The target is a DUF4326 domain-containing protein.

Target sequence: METTVVRLRRQGGKVVQDCDVYIGRRCNMGGWNLPESKWANPFKIGTDGTRDEVIQKYYNHIVSKPELISSLHELRGKRLGCWCKPNPCHGDILLYILQQYSNTQS

Starting minibinder sequence: SAAREYERIFERLAETGDKRAFFRAVFDLLPERRERYPSLSRRERRVNAIALTFAAAVARGASPEEALERFRRRLRRLQ

Predicted structure:
């Protein structure tokens, strides 16, 4: 039961790749109607830095918020849906964080 | 330097394949609790961000050898 990151896809009006937990920003295009996820990355490449800098900002954003840390268990074993695969993105950071926080037990 | 410490951590991963030790080592070296991060130089921030990028790639399933190679390549581009 490993947590994974998947790219949502529709083809011919049909969902051909879905997810268990959406982790992206609000999306109302391409036939999707997805509200903003609490896991969305509020930082933008360019405006907020290089890709590496944005990834670090996202990491700090998540680990600084107790309510998000306490919700990490919701992601375990789930397909996390985003738009950025195969490029590195905030979903990869969630996988990394899950190694550090939700693996700690007892 | 931080860059050298991270490189050693990635090298150890490539040598041993021990991902749990690797993730722990990266976690221990990252500027936790944000109190250190704002005081770091721009270069130090970038080194930490690059290390995090490729540690996350390992978490996603990248091979240890690929992660080390890409970490080194990205560091060279800072110069």
């Amino acid at each position: 039961m490993e947590t994974t990151v998947v790219r949502l896809r529709r083809q011919g009006g049909k969902v051909v790749q879905d997810c268990d937990v959406y982790i992206g920003r609000r999306c109302n295009m391409g036939g999707w109607n997805l509200p903003e996820s609490k896991w969305a990355n509020p930082f933008k490449i360019g405006t907020d830095g290089t890709r590496d800098e944005v990834i670090q900002k996202y990491y700090n954003h998540i680990v600084s918020k107790p309510e998000l840390i306490s919700s990490l268990h919701e992601l375990r074993g789930k397909r996390l849906g985003c738009w950025c695969k195969p490029n590195p993105c905030h979903g990869d950071i969630l996988l990394y964080i899950l190694q550090q926080y939700s693996n700690t037990q007892s | 330097s931080a860059a050298r410490e991270y490189e050693r951590i990635f090298e150890r991963l490539a040598e041993t394949g021990d991902k749990r030790a690797f993730f722990r080592a990266v976690f221990d070296l990252l500027p936790e609790r944000r109190e250190r991060y704002p005081s770091l130089s721009r270069r130090e921030r970038r080194v930490n961000a690059i290390a995090l990028t490729f540690a996350a790639a390992v978490a996603r399933g990248a091979s240890p050898e690929e992660a080390l190679e890409r970490f080194r390549r990205r560091l060279r581009r800072l110069q």

All structures and outcomes described here are model predictions, and none was measured in an experiment.

The first candidate replaced L with N at position 52, in the binder's third helix. The starting design had no reliable placement on the target, so none of its residues, L52 included, had known partners. The candidate was predicted to bind worse. Its placement was also uncertain, leaving no contacts to explain the result, and the starting design remained the current lead.

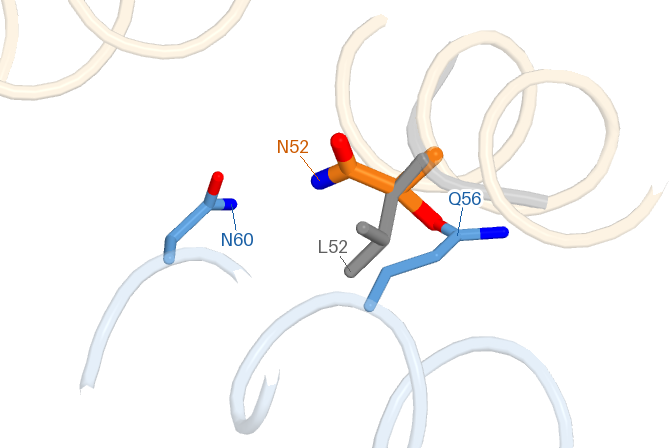
L to N at binder position 52, with the old binder overlaid on the new pose, the old side chain in gray, the new one in orange, and target Q56 and N60 in blue. Here and below, any dashes link polar atoms that lie close in one sampled model; the description keeps to bonds found in a majority of the models.

Next came V to I at position 26, in the second helix, where the valine had no established contacts. Predicted affinity fell. Isoleucine adds only one carbon, and without a dependable pose its effect could not be traced.

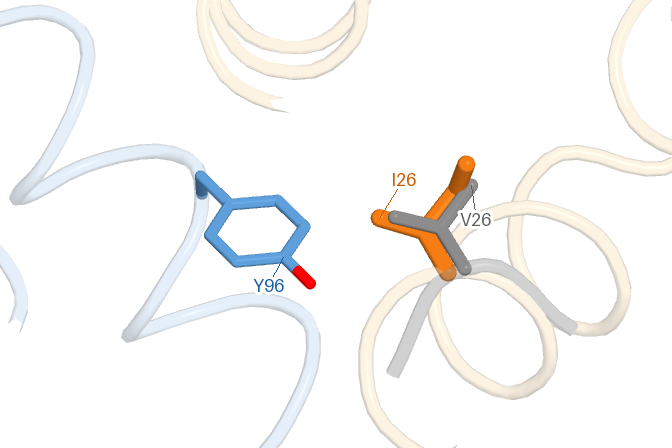
V to I at binder position 26, with target Y96.

A to M at position 49 lengthened a third-helix side chain with no known partner. The modelled interaction got weaker. The flexible, nonpolar methionine left the binder's location unresolved.

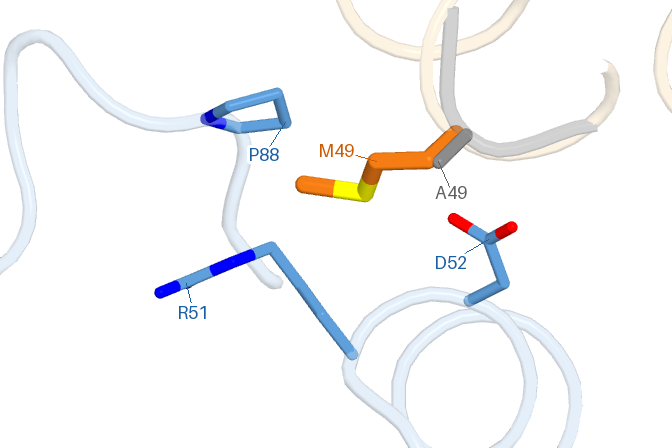
A to M at binder position 49, with the old binder overlaid on the new pose and target R51, D52 and P88 shown.

R to H at position 20 changed a second-helix arginine whose contacts were likewise unknown. This candidate was expected to be a weaker binder. Histidine is shorter and mostly uncharged, but the pose was too uncertain to say whether either property mattered.

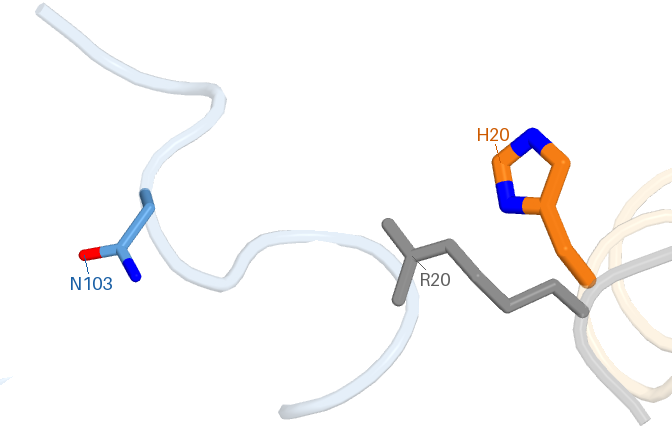
R to H at binder position 20, with target N103.

In the third helix, A to Y at position 56 put a large aromatic ring in place of a methyl group with no assigned contacts. The candidate was predicted to bind worse, and no trustworthy interface emerged to show why.

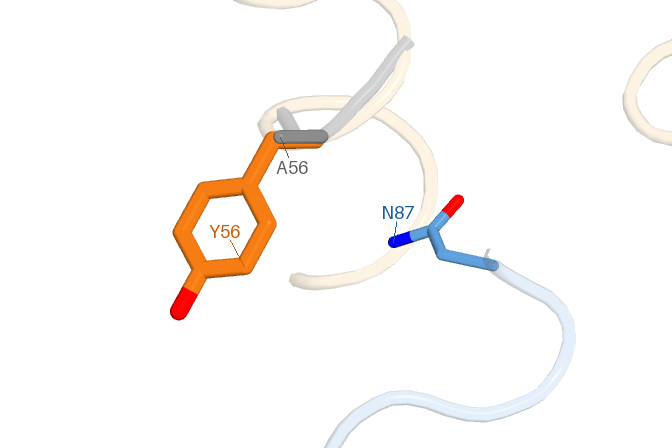
A to Y at binder position 56, with the old binder overlaid on the new pose and target N87 shown.

Another candidate tried L to I at position 52, where the leucine's partners were still undefined. Predicted affinity dropped, and the placement stayed uncertain. Isoleucine keeps leucine's size and nonpolar character, so preserving those alone was evidently insufficient.

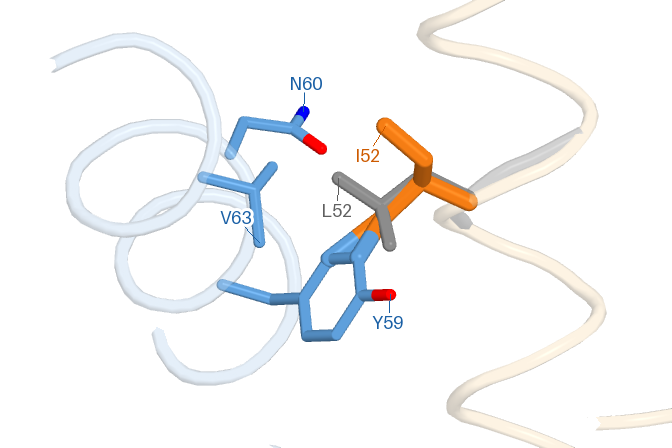
L to I at binder position 52, with the old binder overlaid on the new pose and target Y59, N60 and V63 shown.

T to I at position 53 removed a hydroxyl from a third-helix residue with no settled contacts. The modelled interaction weakened. Isoleucine gives up side-chain hydrogen bonding, though no reliable pose tied the result to a particular bond.

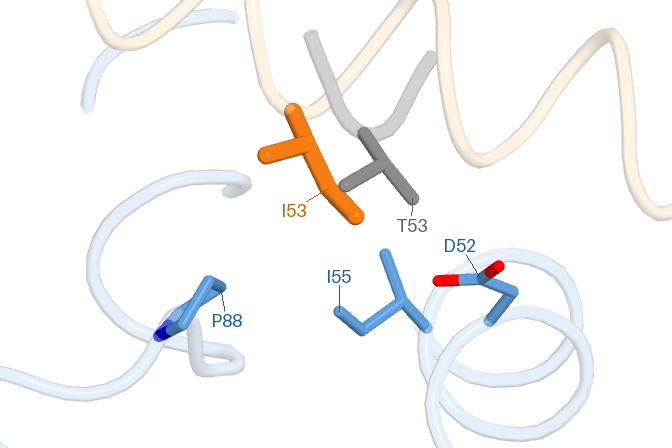
T to I at binder position 53, with target D52, I55 and P88.

R to A at position 46, also in the third helix, shortened an arginine that had no identifiable partner. A weaker binder was predicted. Losing the positive charge may have mattered, but the complex remained too poorly defined to tell.

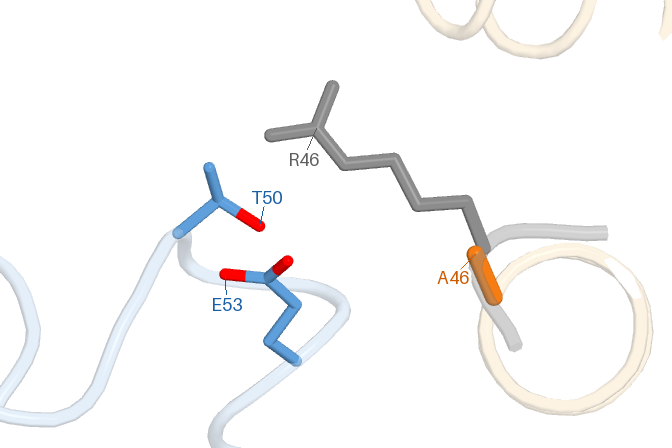
R to A at binder position 46, with target T50 and E53.

A to K at position 49 introduced a long, charged side chain where the alanine had no known contacts. Predicted affinity fell. As with methionine, the added length brought no dependable pose and no structural explanation.

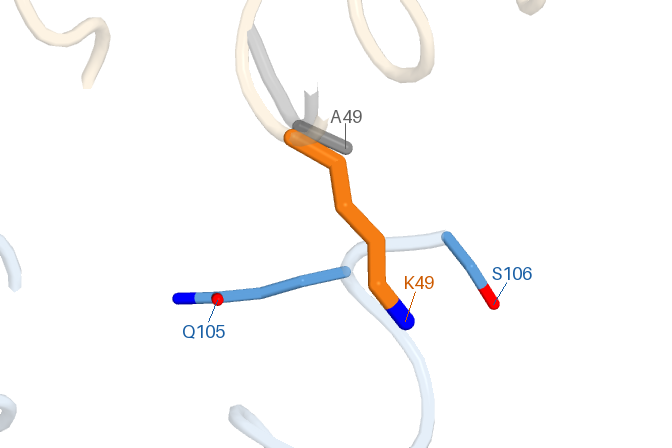
A to K at binder position 49, with the old binder overlaid on the new pose and target Q105 and S106 shown.

L to S at position 52 exchanged the leucine, still without assigned partners, for a small polar residue. This candidate was predicted to bind worse and could not be placed reliably. Together with the asparagine and isoleucine results, this suggested a preference for leucine's particular shape.

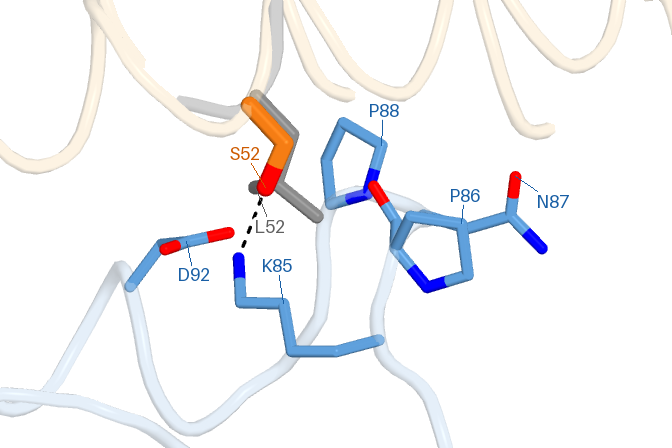
L to S at binder position 52, with the old binder overlaid on the new pose and target K85, P86, N87, P88 and D92 shown.

F to Y at position 27 added a hydroxyl to a second-helix ring whose contacts were undetermined. The modelled interaction got weaker. The pose remained doubtful and offered no reason, so the starting design was still the current lead.

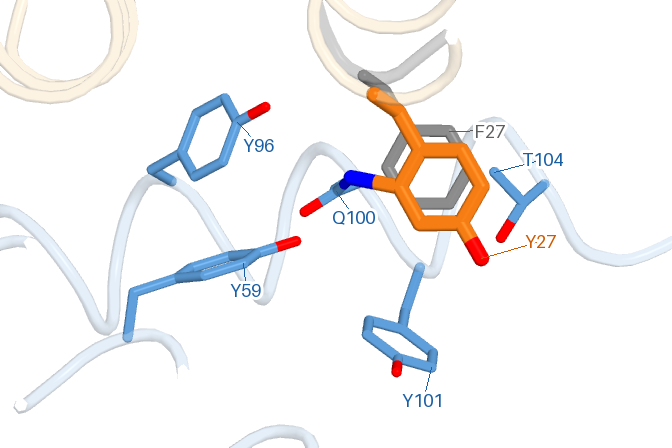
F to Y at binder position 27, with target Y59, Y96, Q100, Y101 and T104.

L to Q at position 30 made a second-helix side chain polar, at a site where the leucine had no established partners. The candidate was predicted to bind far better and became the current lead. The binder now had a credible pose, with Q30 lightly touching target Q56, Y59 and Y96. An amide may suit this partly polar patch better than leucine, although such faint contacts did not explain so large a gain.

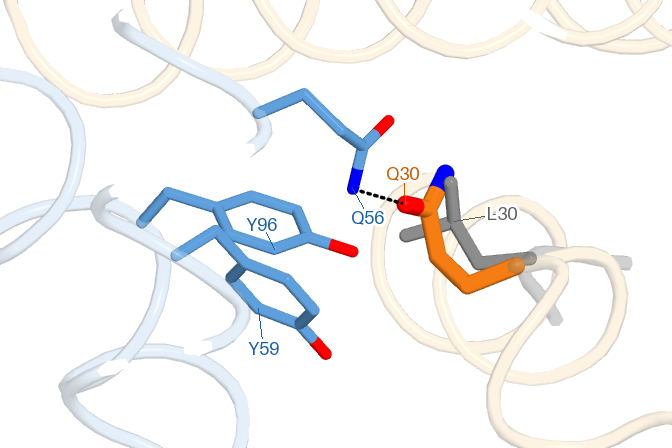
L to Q at binder position 30, with target Q56, Y59 and Y96.

With Q30 retained, the next candidate made the replacement Y to W at position 37, in the second helix. The tyrosine had only grazed target N60. Predicted affinity rose, and this candidate became the current lead. W37 packed against target Q56, which also gained a hydrogen bond from binder N48, while binder L52 lost its packing against target I55 and I93. The broader ring and the new bond around Q56 probably outweighed those losses.

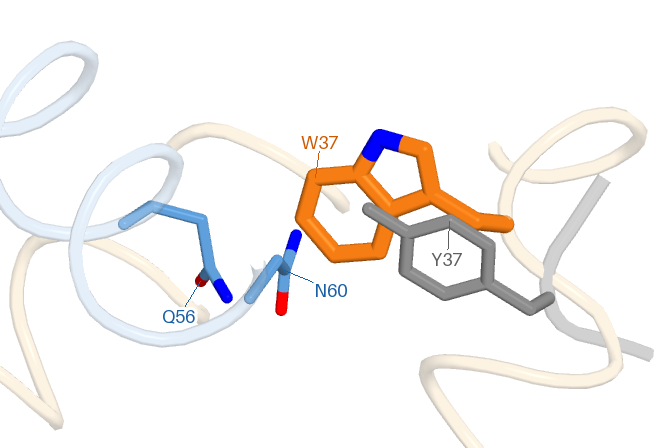
Y to W at binder position 37, with target Q56 and N60.

R to H at position 46 was tried on the design carrying Q30 and W37. The arginine had made only slight contact with target E53. The candidate was expected to be a much weaker binder, and the current lead was kept. H46 actually packed against E53, so closer contact was not enough. Both histidine and the earlier alanine largely or wholly removed the positive charge, suggesting that arginine helped through longer-range attraction to acidic target residues D52 and E53.

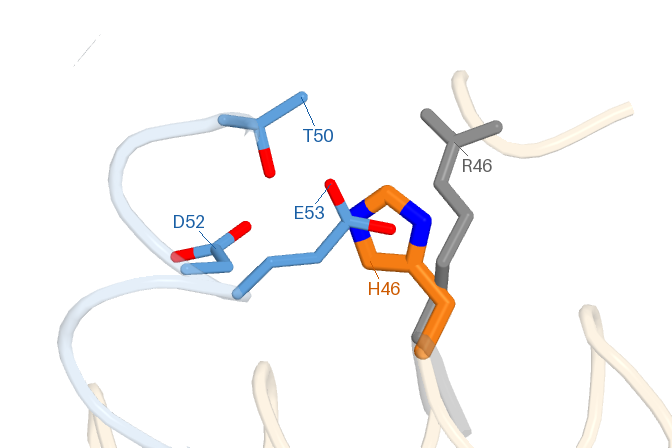
R to H at binder position 46, with target T50, D52 and E53.

R to A at position 74 altered the fourth helix, where the arginine formed a salt bridge with target D52. The modelled interaction got far weaker, so R74 was retained. A74 had no persistent contact with the target, and binder R60 also stopped packing against target L95. The salt bridge probably acted as an anchor, its removal loosening another part of the interface too.

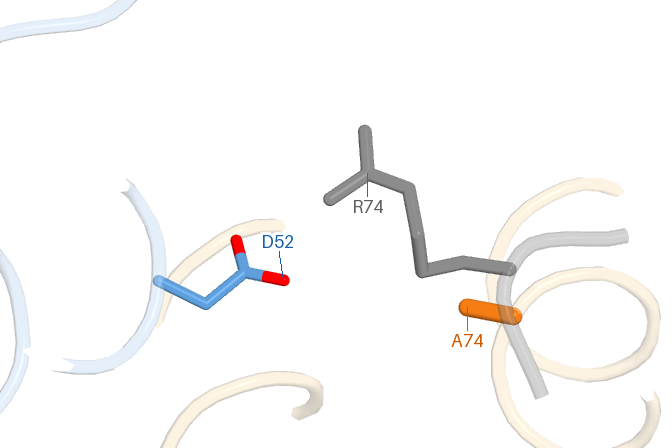
R to A at binder position 74, with target D52.

V to S at position 26 changed a second-helix valine that, in the current lead, packed against target Y96. The candidate was predicted to bind better and was carried forward. S26 kept that packing and added a hydrogen bond to Y96. Binder F27 also came to rest against Y96, and binder L52 regained its packing against target I93. The small hydroxyl-bearing side chain probably supplied a polar partner while letting its neighbours settle closer. Isoleucine, tried earlier on the starting design, offered neither advantage.

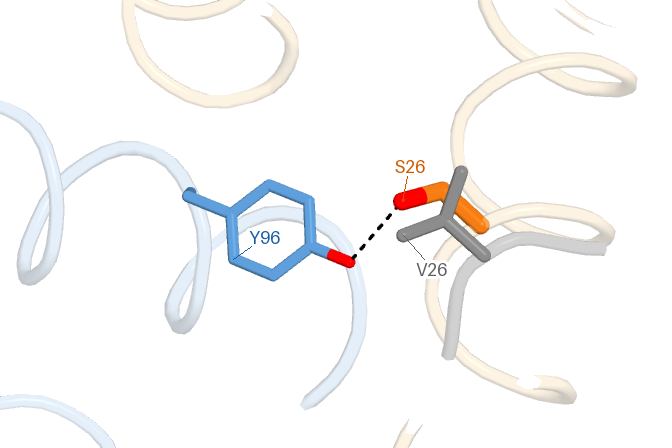
V to S at binder position 26, with target Y96.

That candidate was the best overall, combining L to Q at position 30, Y to W at position 37 and V to S at position 26. It was predicted to bind far better than the starting design, with a confidently modelled interface.

Final sequence: SAAREYERIFERLAETGDKRAFFRASFDLQPERRERWPSLSRRERRVNAIALTFAAAVARGASPEEALERFRRRLRRLQ

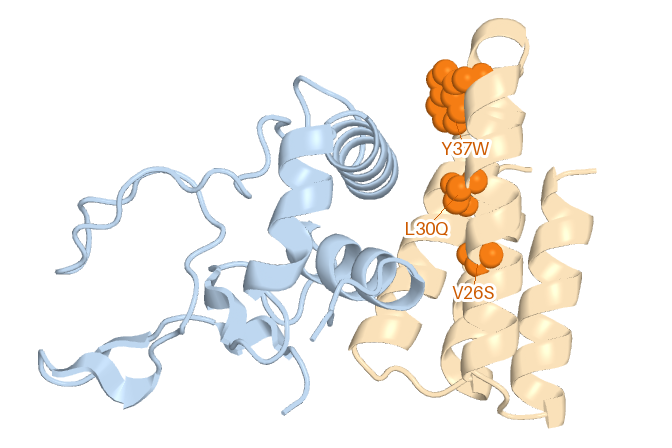
The whole final complex, with the target in pale blue, the binder in pale orange and the side chains that differ from the start as orange spheres.

The predictions favor a binder that surrounds target Y96 with nonpolar side chains and offers it a small hydrogen-bonding partner. Binder F23, F27, L52, A55 and A59 supplied the packing, and S26 the hydrogen bond. L52 also reached target Q56, Y59 and I93. Along the target helix bearing Q56 and Y59, the predictions favor glutamine at binder position 30 against Y59, and a large aromatic residue at position 37 against Q56, with binder N48 providing a hydrogen bond.

They also favor positive charge facing the target's acidic residues. Binder R74 paired with target D52, which also accepted a hydrogen bond from binder T53, and binder R46 appeared to matter near target E53. Binder R60 formed a salt bridge with target D92 and packed against V5 and L95, but lay close to the like-charged K85, and its contribution was never tested directly.

The clearest thing to avoid, by these predictions, is losing the arginine at binder position 46 or 74. More tentatively, they disfavor larger residues at binder positions 26, 49 and 56, and the replacements tried for R20, F27, L52 and T53. Those were all tested before the binder had a reliable pose, so they say less about the final interface.